A phenylalanine on a beta strand, its ring available to a binder's helix, is the landmark of this site on an MD-2-related lipid-recognition domain-containing protein from aphids (Aphididae). The binder is a 63-residue minibinder that meets it with two helices. Every structure and binding effect described here is a computer prediction, not a measurement.

Target sequence: MILFWIILGLLSLSESQKSFLPNLPAGEYRIVYDAVYNCKYSKNNLVEVNLYFSKKSNNMTEVKGNFTLHIPVDDDLNLEVNFSSWSLRGGWVKNSFVQNFDKMCTNLKMLAGKAWSPFVEAFHVPTNKCPIPKGTYTTKGIDVRVVDGNNFPKVFFYGKYKLEMKIKFKNNTLVGCEALEIRVVRPWELPNF

Starting binder: EEEIELDEEDEEELKELEIVQKLIKEEAKNFPNPFLAKFFMRLFRRLFKLYLEDFLARIAERQ

Predicted starting complex, target first:
């Protein structure tokens, strides 16, 4: 079976060692933040998010706006992340990957890593610990590059992605939903603003 | 019976995919938390599968 030999060939191709491979489909990256917006089906949110991106230069983007917590953000909330990738043949692949987190605040802080404190400080949140209390928190702007201290992987597939983040009670009742559109690009590529 | 003919660009792309698999495997060693490692490895496997399926579909469309 010729297909068997193709599989064996894949296993044997690993001997090439190049210091610079500009055409790899994954590697070190930068994120271009294209849009942040409320999910269409979300109404009467107990967690209200009113954020937007403001482009200051070719390489400088800020997030601005506010969020209002009518309930604390704590570990009684669950977070669902729905990850959609843009098909190489055109079109969103819906529900490409779905992950549910219990203990929303603790897990969000863990994902944010060193980016957590700059974000809470920029929004004037009165604590850097969980839970985040009720209130309206506003920023005049924070450089999106503060996320470089996060616990995300340093290698990722280049492409266009949409993340839907659903905030839910344990009984599955939706209390907030935010969508984020990004491009993962090679470090030497200039963002197209 | 399938006969798959690969051109020079296809063979280079397969080599690149193997390099990516190695990069992903090495990145998994750097996560400070096994829960995060499991989460991101599931995501990487899904994305790699989608890319490989698209690659094979492009080859099949040329046959």
């Amino acid at each position: 079976m010729i297909l068997f030999w193709i599989i064996l060939g894949l296993l044997s191709l690993s001997e090439s060692q190049k210091s610079f491979l500009p055409n790899l489909p994954a590697g070190e990256y930068r994120i271009v933040y294209d849009a942040v917006y409320n999910c269409k089906y979300s109404k009467n949110n107990l967690v209200e998010v009113n954020l937007y991106f403001s482009k200051k230069s070719n390489n400088m983007t800020e997030v601005k706006g506010n969020f209002t917590l009518h309930i604390p953000v704590d570990d009684d909330l669950n977070l669902e992340v729905n990850f959609s990738s843009w098909s190489l043949r055109g079109g969103w692949v819906k529900n490409s990957f779905v992950q549910n987190f219990d203990k929303m605040c603790t897990n969000l802080k863990m994902l944010a890593g060193k980016a957590w404190s700059p974000f809470v400080e920029a929004f004037h949140v009165p604590t850097n610990k969980c839970p985040i209390p009720k209130g309206t928190y506003t920023t005049k702007g924070i450089d999106v590059r503060v996320v470089d201290g996060n616990n995300f992987p340093k290698v990722f597939f280049y492409g266009k992605y949409k993340l839907e983040m659903k905030i839910k009670f344990k009984n599955n009742t939706l209390v907030g939903c935010e969508a984020l559109e990004i491009r993962v690009v090679r470090p030497w590529e200039l963002p197209n603003f | 019976e399938e006969e798959i003919e690969l051109d020079e660009e296809d063979e280079e792309e397969l080599k690149e995919l193997e390099i990516v698999q190695k990069l992903i495997k090495e990145e998994a060693k750097n996560f400070p938390n096994p829960f995060l490692a499991k989460f991101f490895m599931r995501l990487f496997r899904r994305l790699f599968k989608l890319y490989l399926e698209d690659f094979l579909a492009r080859i099949a469309e040329r046959q």

That landmark is target Phe97. Binder helix 2 lies along its strand and against a hydrophobic target loop running from Phe152 to Phe157. Helix 1 meets the same loop and another around target Leu24. Each step makes substitutions in the current lead, the best design so far.

## Step 1: Position 43

Q: What does Leu43Met do in the middle of helix 2?

A: Predicted binding is about the same, so the starting design remains the current lead. Methionine keeps leucine's contacts with target Phe97 and Phe156 but misses Phe83, and binder Leu36 loses target Leu111. One medium-sized hydrophobic side chain appears able to replace the other among these rings.

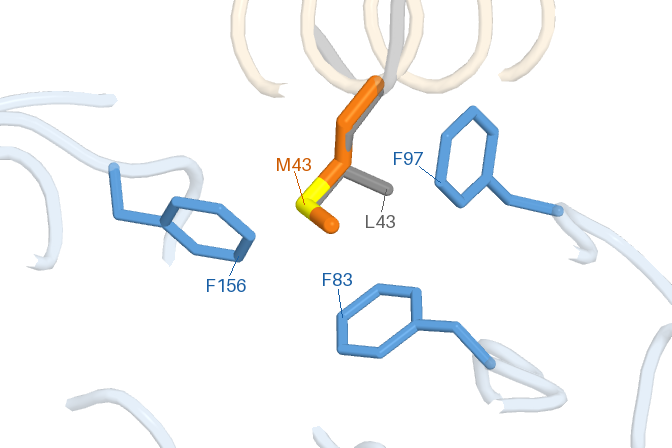
Leu43Met beside target Phe83, Phe97 and Phe156, with the old side chain gray, the new one orange and target residues blue. In every panel, a dashed line is a polar contact in that particular model; the text counts only contacts that most of the models share.

## Step 2: Position 39

Q: How does Phe39Ile, one turn earlier on helix 2, fare?

A: It is predicted to boost binding and is carried forward. Isoleucine touches target Phe97, Gln99 and Phe101, just as phenylalanine does, while binder Arg46 gains packing against target Ser96. With the partners unchanged, a plausible inference is that a compact, branched side chain fits this strand better than a ring.

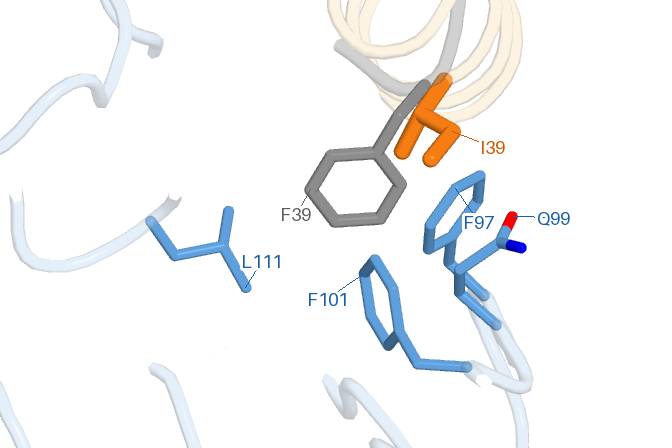
Phe39Ile with target Phe97, Gln99, Phe101 and Leu111.

## Step 3: Positions 39 and 43

Q: What follows from Ile39Lys + Leu43Ala?

A: The predicted effect is negative, and the pair is dropped. Lys39 forms hydrogen bonds with target Gln99 and the Asn100 backbone but leaves Phe97. Ala43 keeps target Phe97 yet cannot reach Phe83 or Phe156, and binder Arg42 loses target Phe97 and Gln99. The new polar bonds probably fail to repay the lost hydrophobic packing, though neither substitution can be blamed alone.

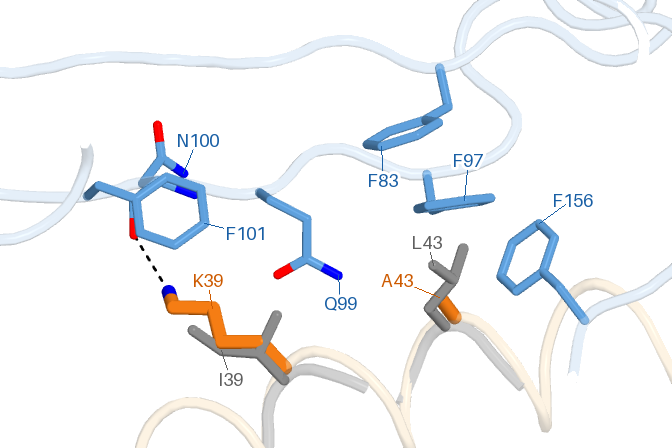
Ile39Lys + Leu43Ala with target Phe83, Phe97, Gln99, Asn100, Phe101 and Phe156.

## Step 4: Position 54

Q: What happens when Asp54Glu lengthens an acidic side chain late in helix 2?

A: The predicted effect is neutral, and Asp54 stays. Packing against target Leu88 gives way to a hydrogen bond with target Ser87, apparently an even trade at this edge of the site.

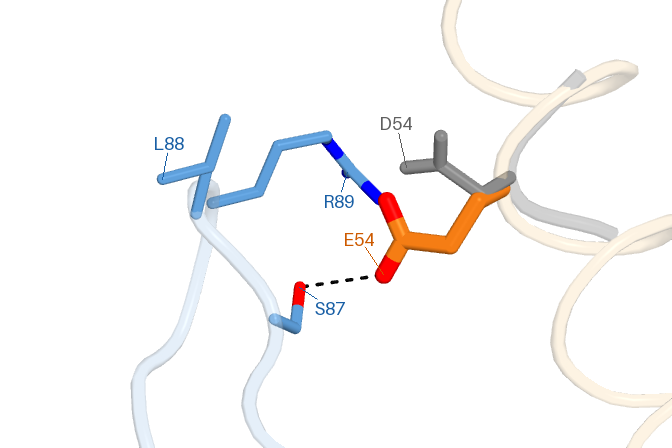
Asp54Glu near target Ser87, Leu88 and Arg89.

## Step 5: Positions 50 and 51

Q: How do the larger side chains of Leu50Tyr + Tyr51Trp affect helix 2's binding?

A: This design is predicted to bind worse and is set aside. Position 50 still touches target Val93 and position 51 target Pro25, while binder Arg46 loses its packing on target Ser96. The added bulk finds no new partners and may disturb how the helix sits, but which ring matters is unresolved.

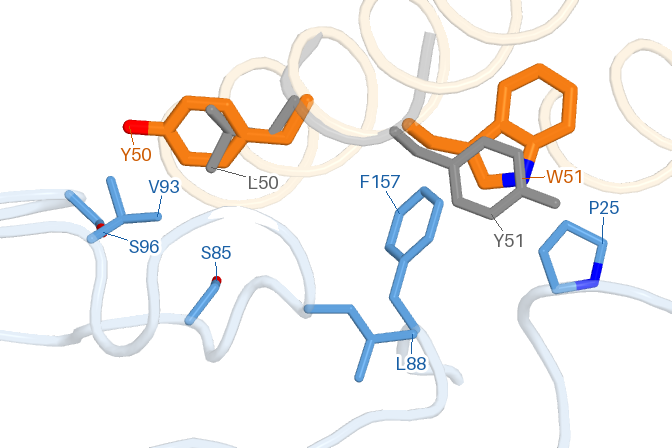
Leu50Tyr + Tyr51Trp with target Pro25, Leu88, Val93 and Ser96.

## Step 6: Positions 39 and 58

Q: What is the effect of Ile39Val + Arg58Phe?

A: Predicted binding hardly moves, so the current lead stands. Val39 holds target Phe97 and Gln99 but falls short of Phe101. Near the end of helix 2, Arg58 only grazes target Leu88, and Phe58 finds no lasting partner. Binder Asp54 and Ala57 gain contacts along target Ser87 to Arg89, while binder Leu47 loses target Phe83. Valine seems tolerated, although the effects could offset each other.

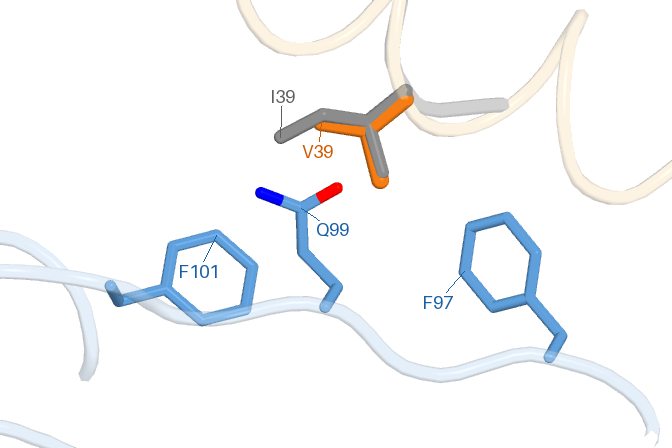
Ile39Val against target Phe97, Gln99 and Phe101.

## Step 7: Positions 23 and 27

Q: What does Leu23Ile + Glu27Phe do on helix 1?

A: There is no clear predicted change, and neither is kept. Ile23 rests on target Val155, which leucine only brushes. Phe27 retains target Pro153 but gives up glutamate's packing on Lys154 and Val155 and its hydrogen bond to the Lys154 backbone. The binder's loop also loses contacts at Phe31 and Pro32. The contacts do not explain why these losses cost so little.

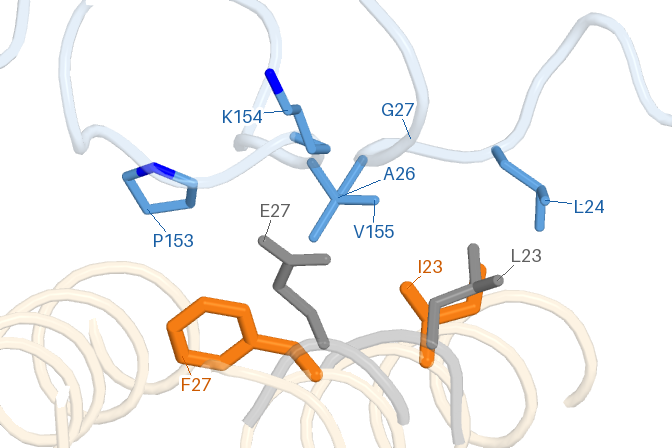
Leu23Ile + Glu27Phe with target Leu24, Ala26, Pro153, Lys154 and Val155.

## Step 8: Position 39

Q: How does the design respond to Ile39Tyr?

A: The substitution is predicted to diminish binding, so Ile39 remains. Tyrosine touches target Gln99 and Phe101 but loses Phe97. New contacts from binder Phe40 to target Leu111 and binder Arg46 to target Phe97 evidently do not compensate. Together with step 2, this suggests that an aromatic ring suits this spot less well than a branched aliphatic group.

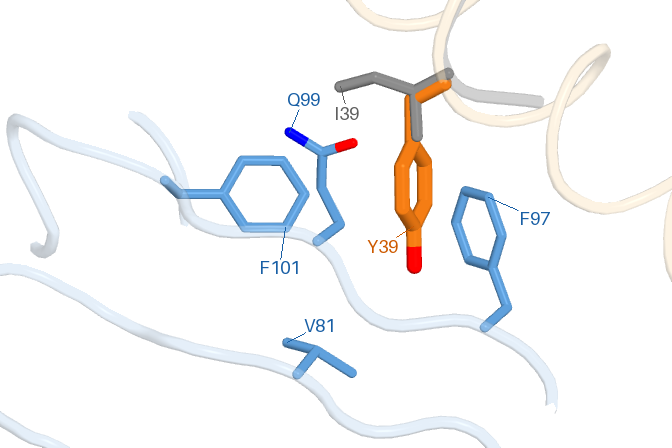
Ile39Tyr with target Val81, Phe97, Gln99 and Phe101.

## Step 9: Position 58

Q: What comes of exchanging positive side chains with Arg58Lys?

A: The design is predicted to bind about as well, and Arg58 is retained. Arginine's faint touch on target Leu88 disappears, with nothing stable in its place. Binder Asp54, Ala57 and Leu47 shift their contacts as in step 6, so those shifts probably follow from replacing arginine.

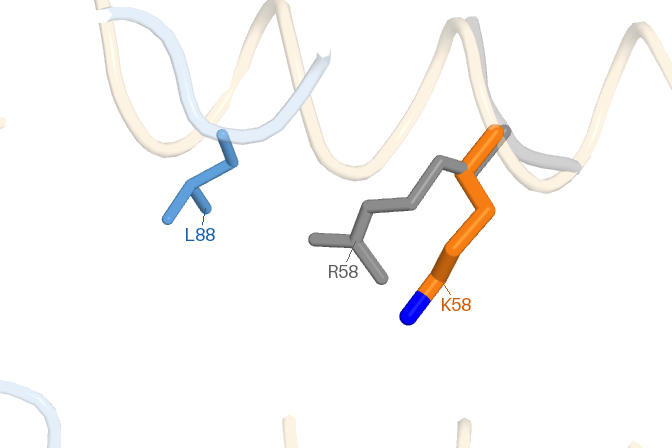
Arg58Lys near target Leu88.

## Step 10: Position 20

Q: What happens with Val20Phe, on the target-facing side of helix 1?

A: The predicted effect is strongly negative, and valine stays. Val20 nestles against target Pro25, Ala26 and Phe157; phenylalanine trades Pro25 for Val155. Although binder Leu17 picks up target Pro25, binder Glu16, Ile19 and Phe44 lose target Asn23, Leu24 and Val155, respectively. Losses on both helices suggest that the ring is too large for this space and displaces its neighbors.

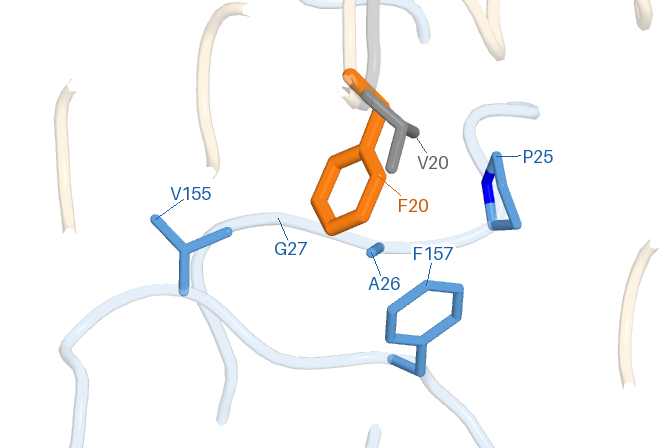
Val20Phe among target Pro25, Ala26, Gly27, Val155 and Phe157.

## Step 11: Positions 16 and 43

Q: How does Glu16Lys + Leu43Met, one substitution on each helix, fare?

A: The design is predicted to bind better and becomes the current lead. Lys16 touches target Asn23 and Leu24, as glutamate does. Met43 keeps target Phe83, Phe97 and Phe156 and adds Phe152. Binder Phe40, Leu50 and Tyr51 gain contacts, while Phe44 and Leu47 lose some.

Flexible methionine may fill the aromatic cluster more fully, yet its predicted effect is neutral in step 1, before Ile39 is present. The gain could come from that new setting, the charge reversal at position 16, or both.

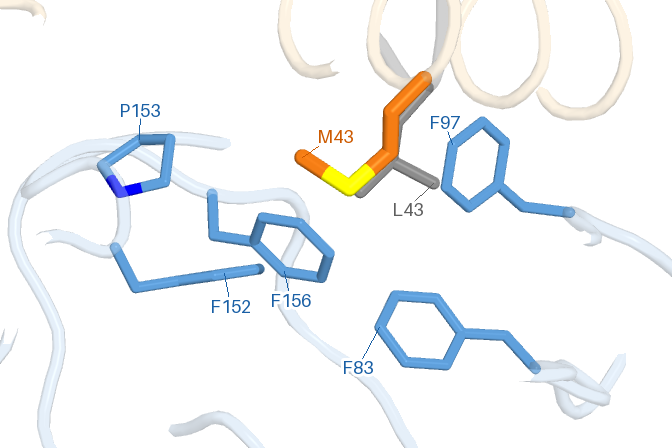
Leu43Met among target Phe83, Phe97, Phe152, Pro153 and Phe156.

## Step 12: Positions 16 and 58

Q: What does removing positive charges with Lys16Asn + Arg58Ala do?

A: Predicted binding stays level, and the current lead is unchanged. Asn16 keeps target Leu24 but loses Asn23. Arg58 lies against target Arg89 in the current lead, whereas alanine scarcely reaches it. These peripheral contacts appear to contribute little.

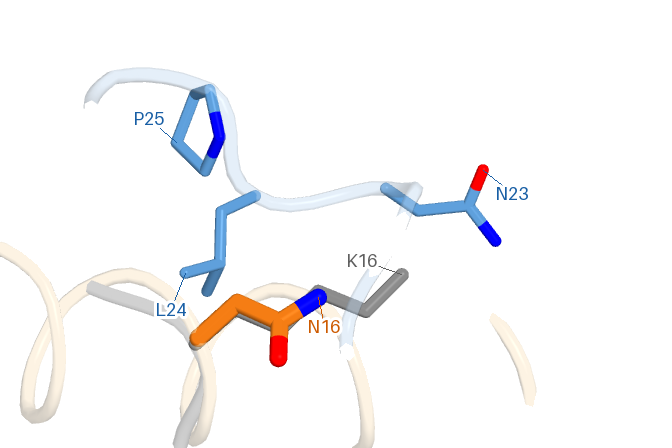
Lys16Asn beside target Asn23, Leu24 and Pro25.

## Step 13: Position 16

Q: And what does Lys16Asn do alone?

A: Its predicted effect is also neutral, so Lys16 stays. Again the contact with target Asn23 goes and that with Leu24 remains. A positive charge therefore seems unnecessary here. If position 16 contributes in step 11, removing glutamate may matter more than adding lysine.

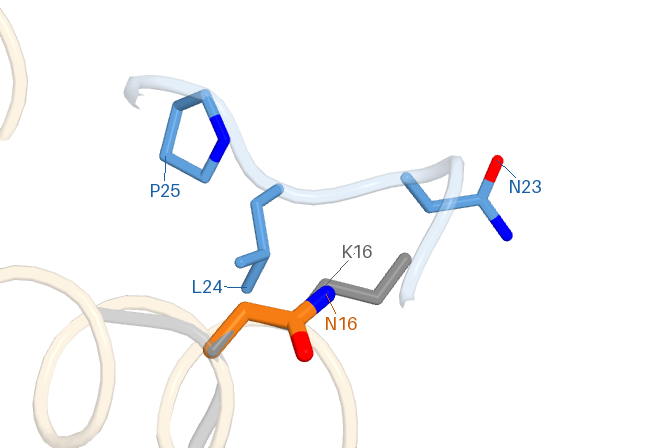
Lys16Asn near target Asn23, Leu24 and Pro25, with the old binder laid onto the new pose.

## Step 14: Positions 27 and 50

Q: What results from Glu27Met + Leu50Arg?

A: The pair is predicted to diminish binding greatly and is discarded. Met27 still lies against target Pro153, Lys154 and Val155 but lacks the backbone hydrogen bond. Arg50 keeps target Val93 and forms hydrogen bonds with Ser85 and Ser96. In the core, binder Phe40 loses target Leu111 and Met43 loses target Phe152, though Phe44 regains target Phe157.

Step 7 loses the same bond at position 27 without a predicted penalty, so suspicion falls on the long, charged arginine beside a hydrophobic patch. Neither substitution is tested alone, however.

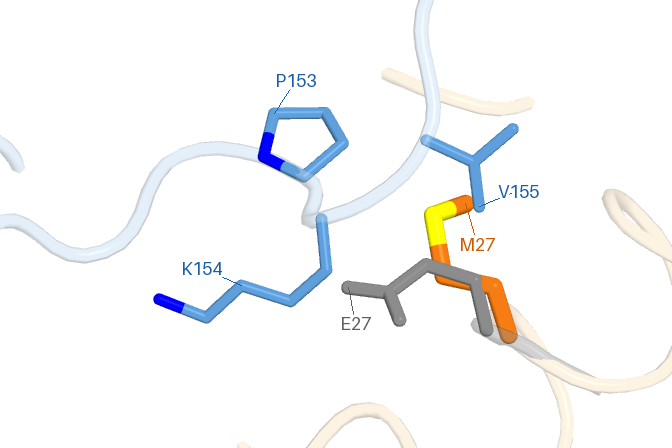
Glu27Met with target Pro153, Lys154 and Val155.

## Step 15: Position 61

Q: How does Glu61Lys, a charge reversal near the binder's C-terminus, play out?

A: It makes little predicted difference and is not adopted. Glutamate's salt bridge with target Arg89 vanishes, and lysine has no consistent partner. Salt bridges exposed to water often add little net stability, which may be the case here.

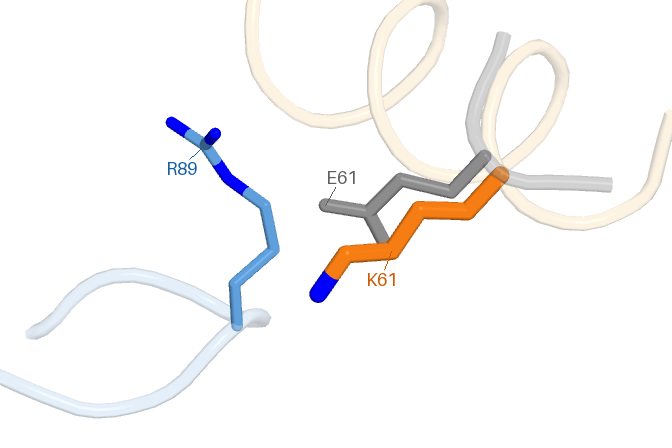
Glu61Lys near target Arg89.

## Step 16: Position 50

Q: What happens when Leu50Val shortens this side chain?

A: Predicted binding is essentially unchanged, and Leu50 remains. Valine preserves the contacts with target Val93 and Ser96, while binder Met43, Arg46 and Asp54 pick up some packing. A modest aliphatic group seems sufficient here.

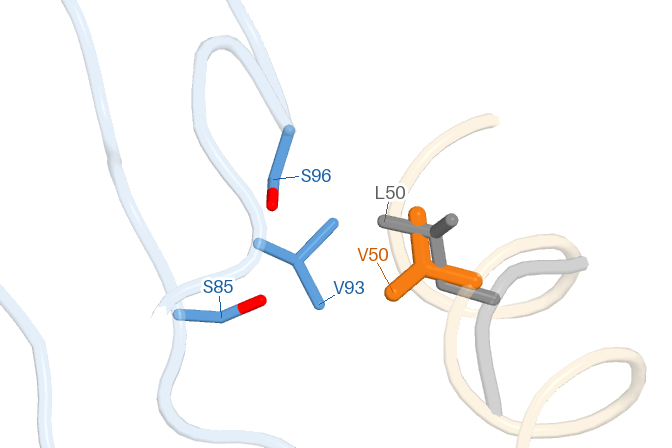
Leu50Val with target Ser85, Val93 and Ser96.

## Step 17: Position 27

Q: What is the effect of the shorter acid in Glu27Asp?

A: The predicted effect is neutral, leaving Glu27 in place. Aspartate loses target Pro153 but hydrogen bonds to the backbone of Val155 as well as Lys154. Elsewhere, gains such as binder Leu47 on target Phe83 accompany binder Val20's loss of target Phe157. Either acid appears able to engage this loop's backbone.

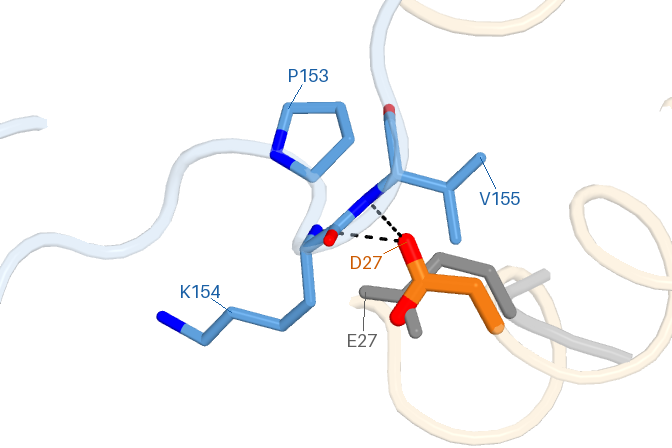
Glu27Asp beside target Pro153, Lys154 and Val155.

## The final design

The best design comes from step 11 and carries Glu16Lys + Phe39Ile + Leu43Met. It is predicted to bind far better than the starting design, with a confidently modelled interface.

Final binder: EEEIELDEEDEEELKKLEIVQKLIKEEAKNFPNPFLAKIFMRMFRRLFKLYLEDFLARIAERQ

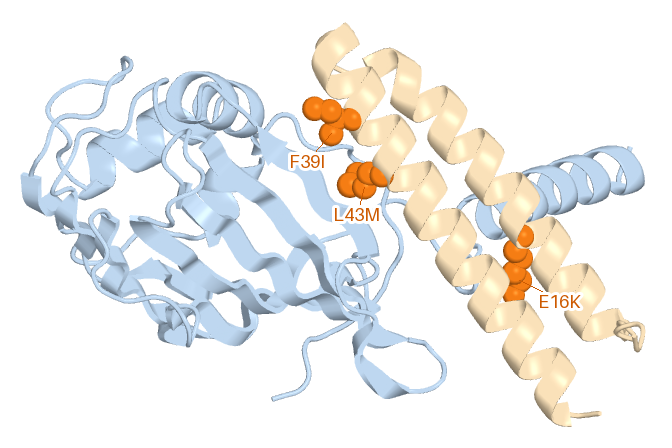
The final complex, with the target pale blue, the binder pale orange and side chains that differ from the start as orange spheres.

## What this target wants

The predictions favor a hydrophobic face on helix 2, sized to fit the target's phenylalanines. At binder position 39, that means a branched aliphatic side chain against target Phe97, Gln99 and Phe101: isoleucine, or perhaps valine. Position 43 suits methionine or leucine, long enough to reach target Phe156. Binder Phe35, Phe40, Phe44, Leu47 and Phe48 complete this face, though none is varied here.

Around that core, the predictions favor compact valine at binder position 20, leucine or valine at 50, and keeping tyrosine at 51. Either acid at 27 can bond to the target Lys154 backbone, although that bond may be dispensable. Lysine and asparagine serve alike at binder position 16, and positions 54, 58 and 61 tolerate the substitutions tried.

The clearest things to avoid are aromatic rings at binder positions 20 and 39. Paired substitutions also warn, less directly, against lysine at 39 with alanine at 43, larger aromatic side chains at 50 and 51, and arginine at 50 with methionine at 27. In these predictions, extra hydrogen bonds do not rescue a design that gives up packing in the core.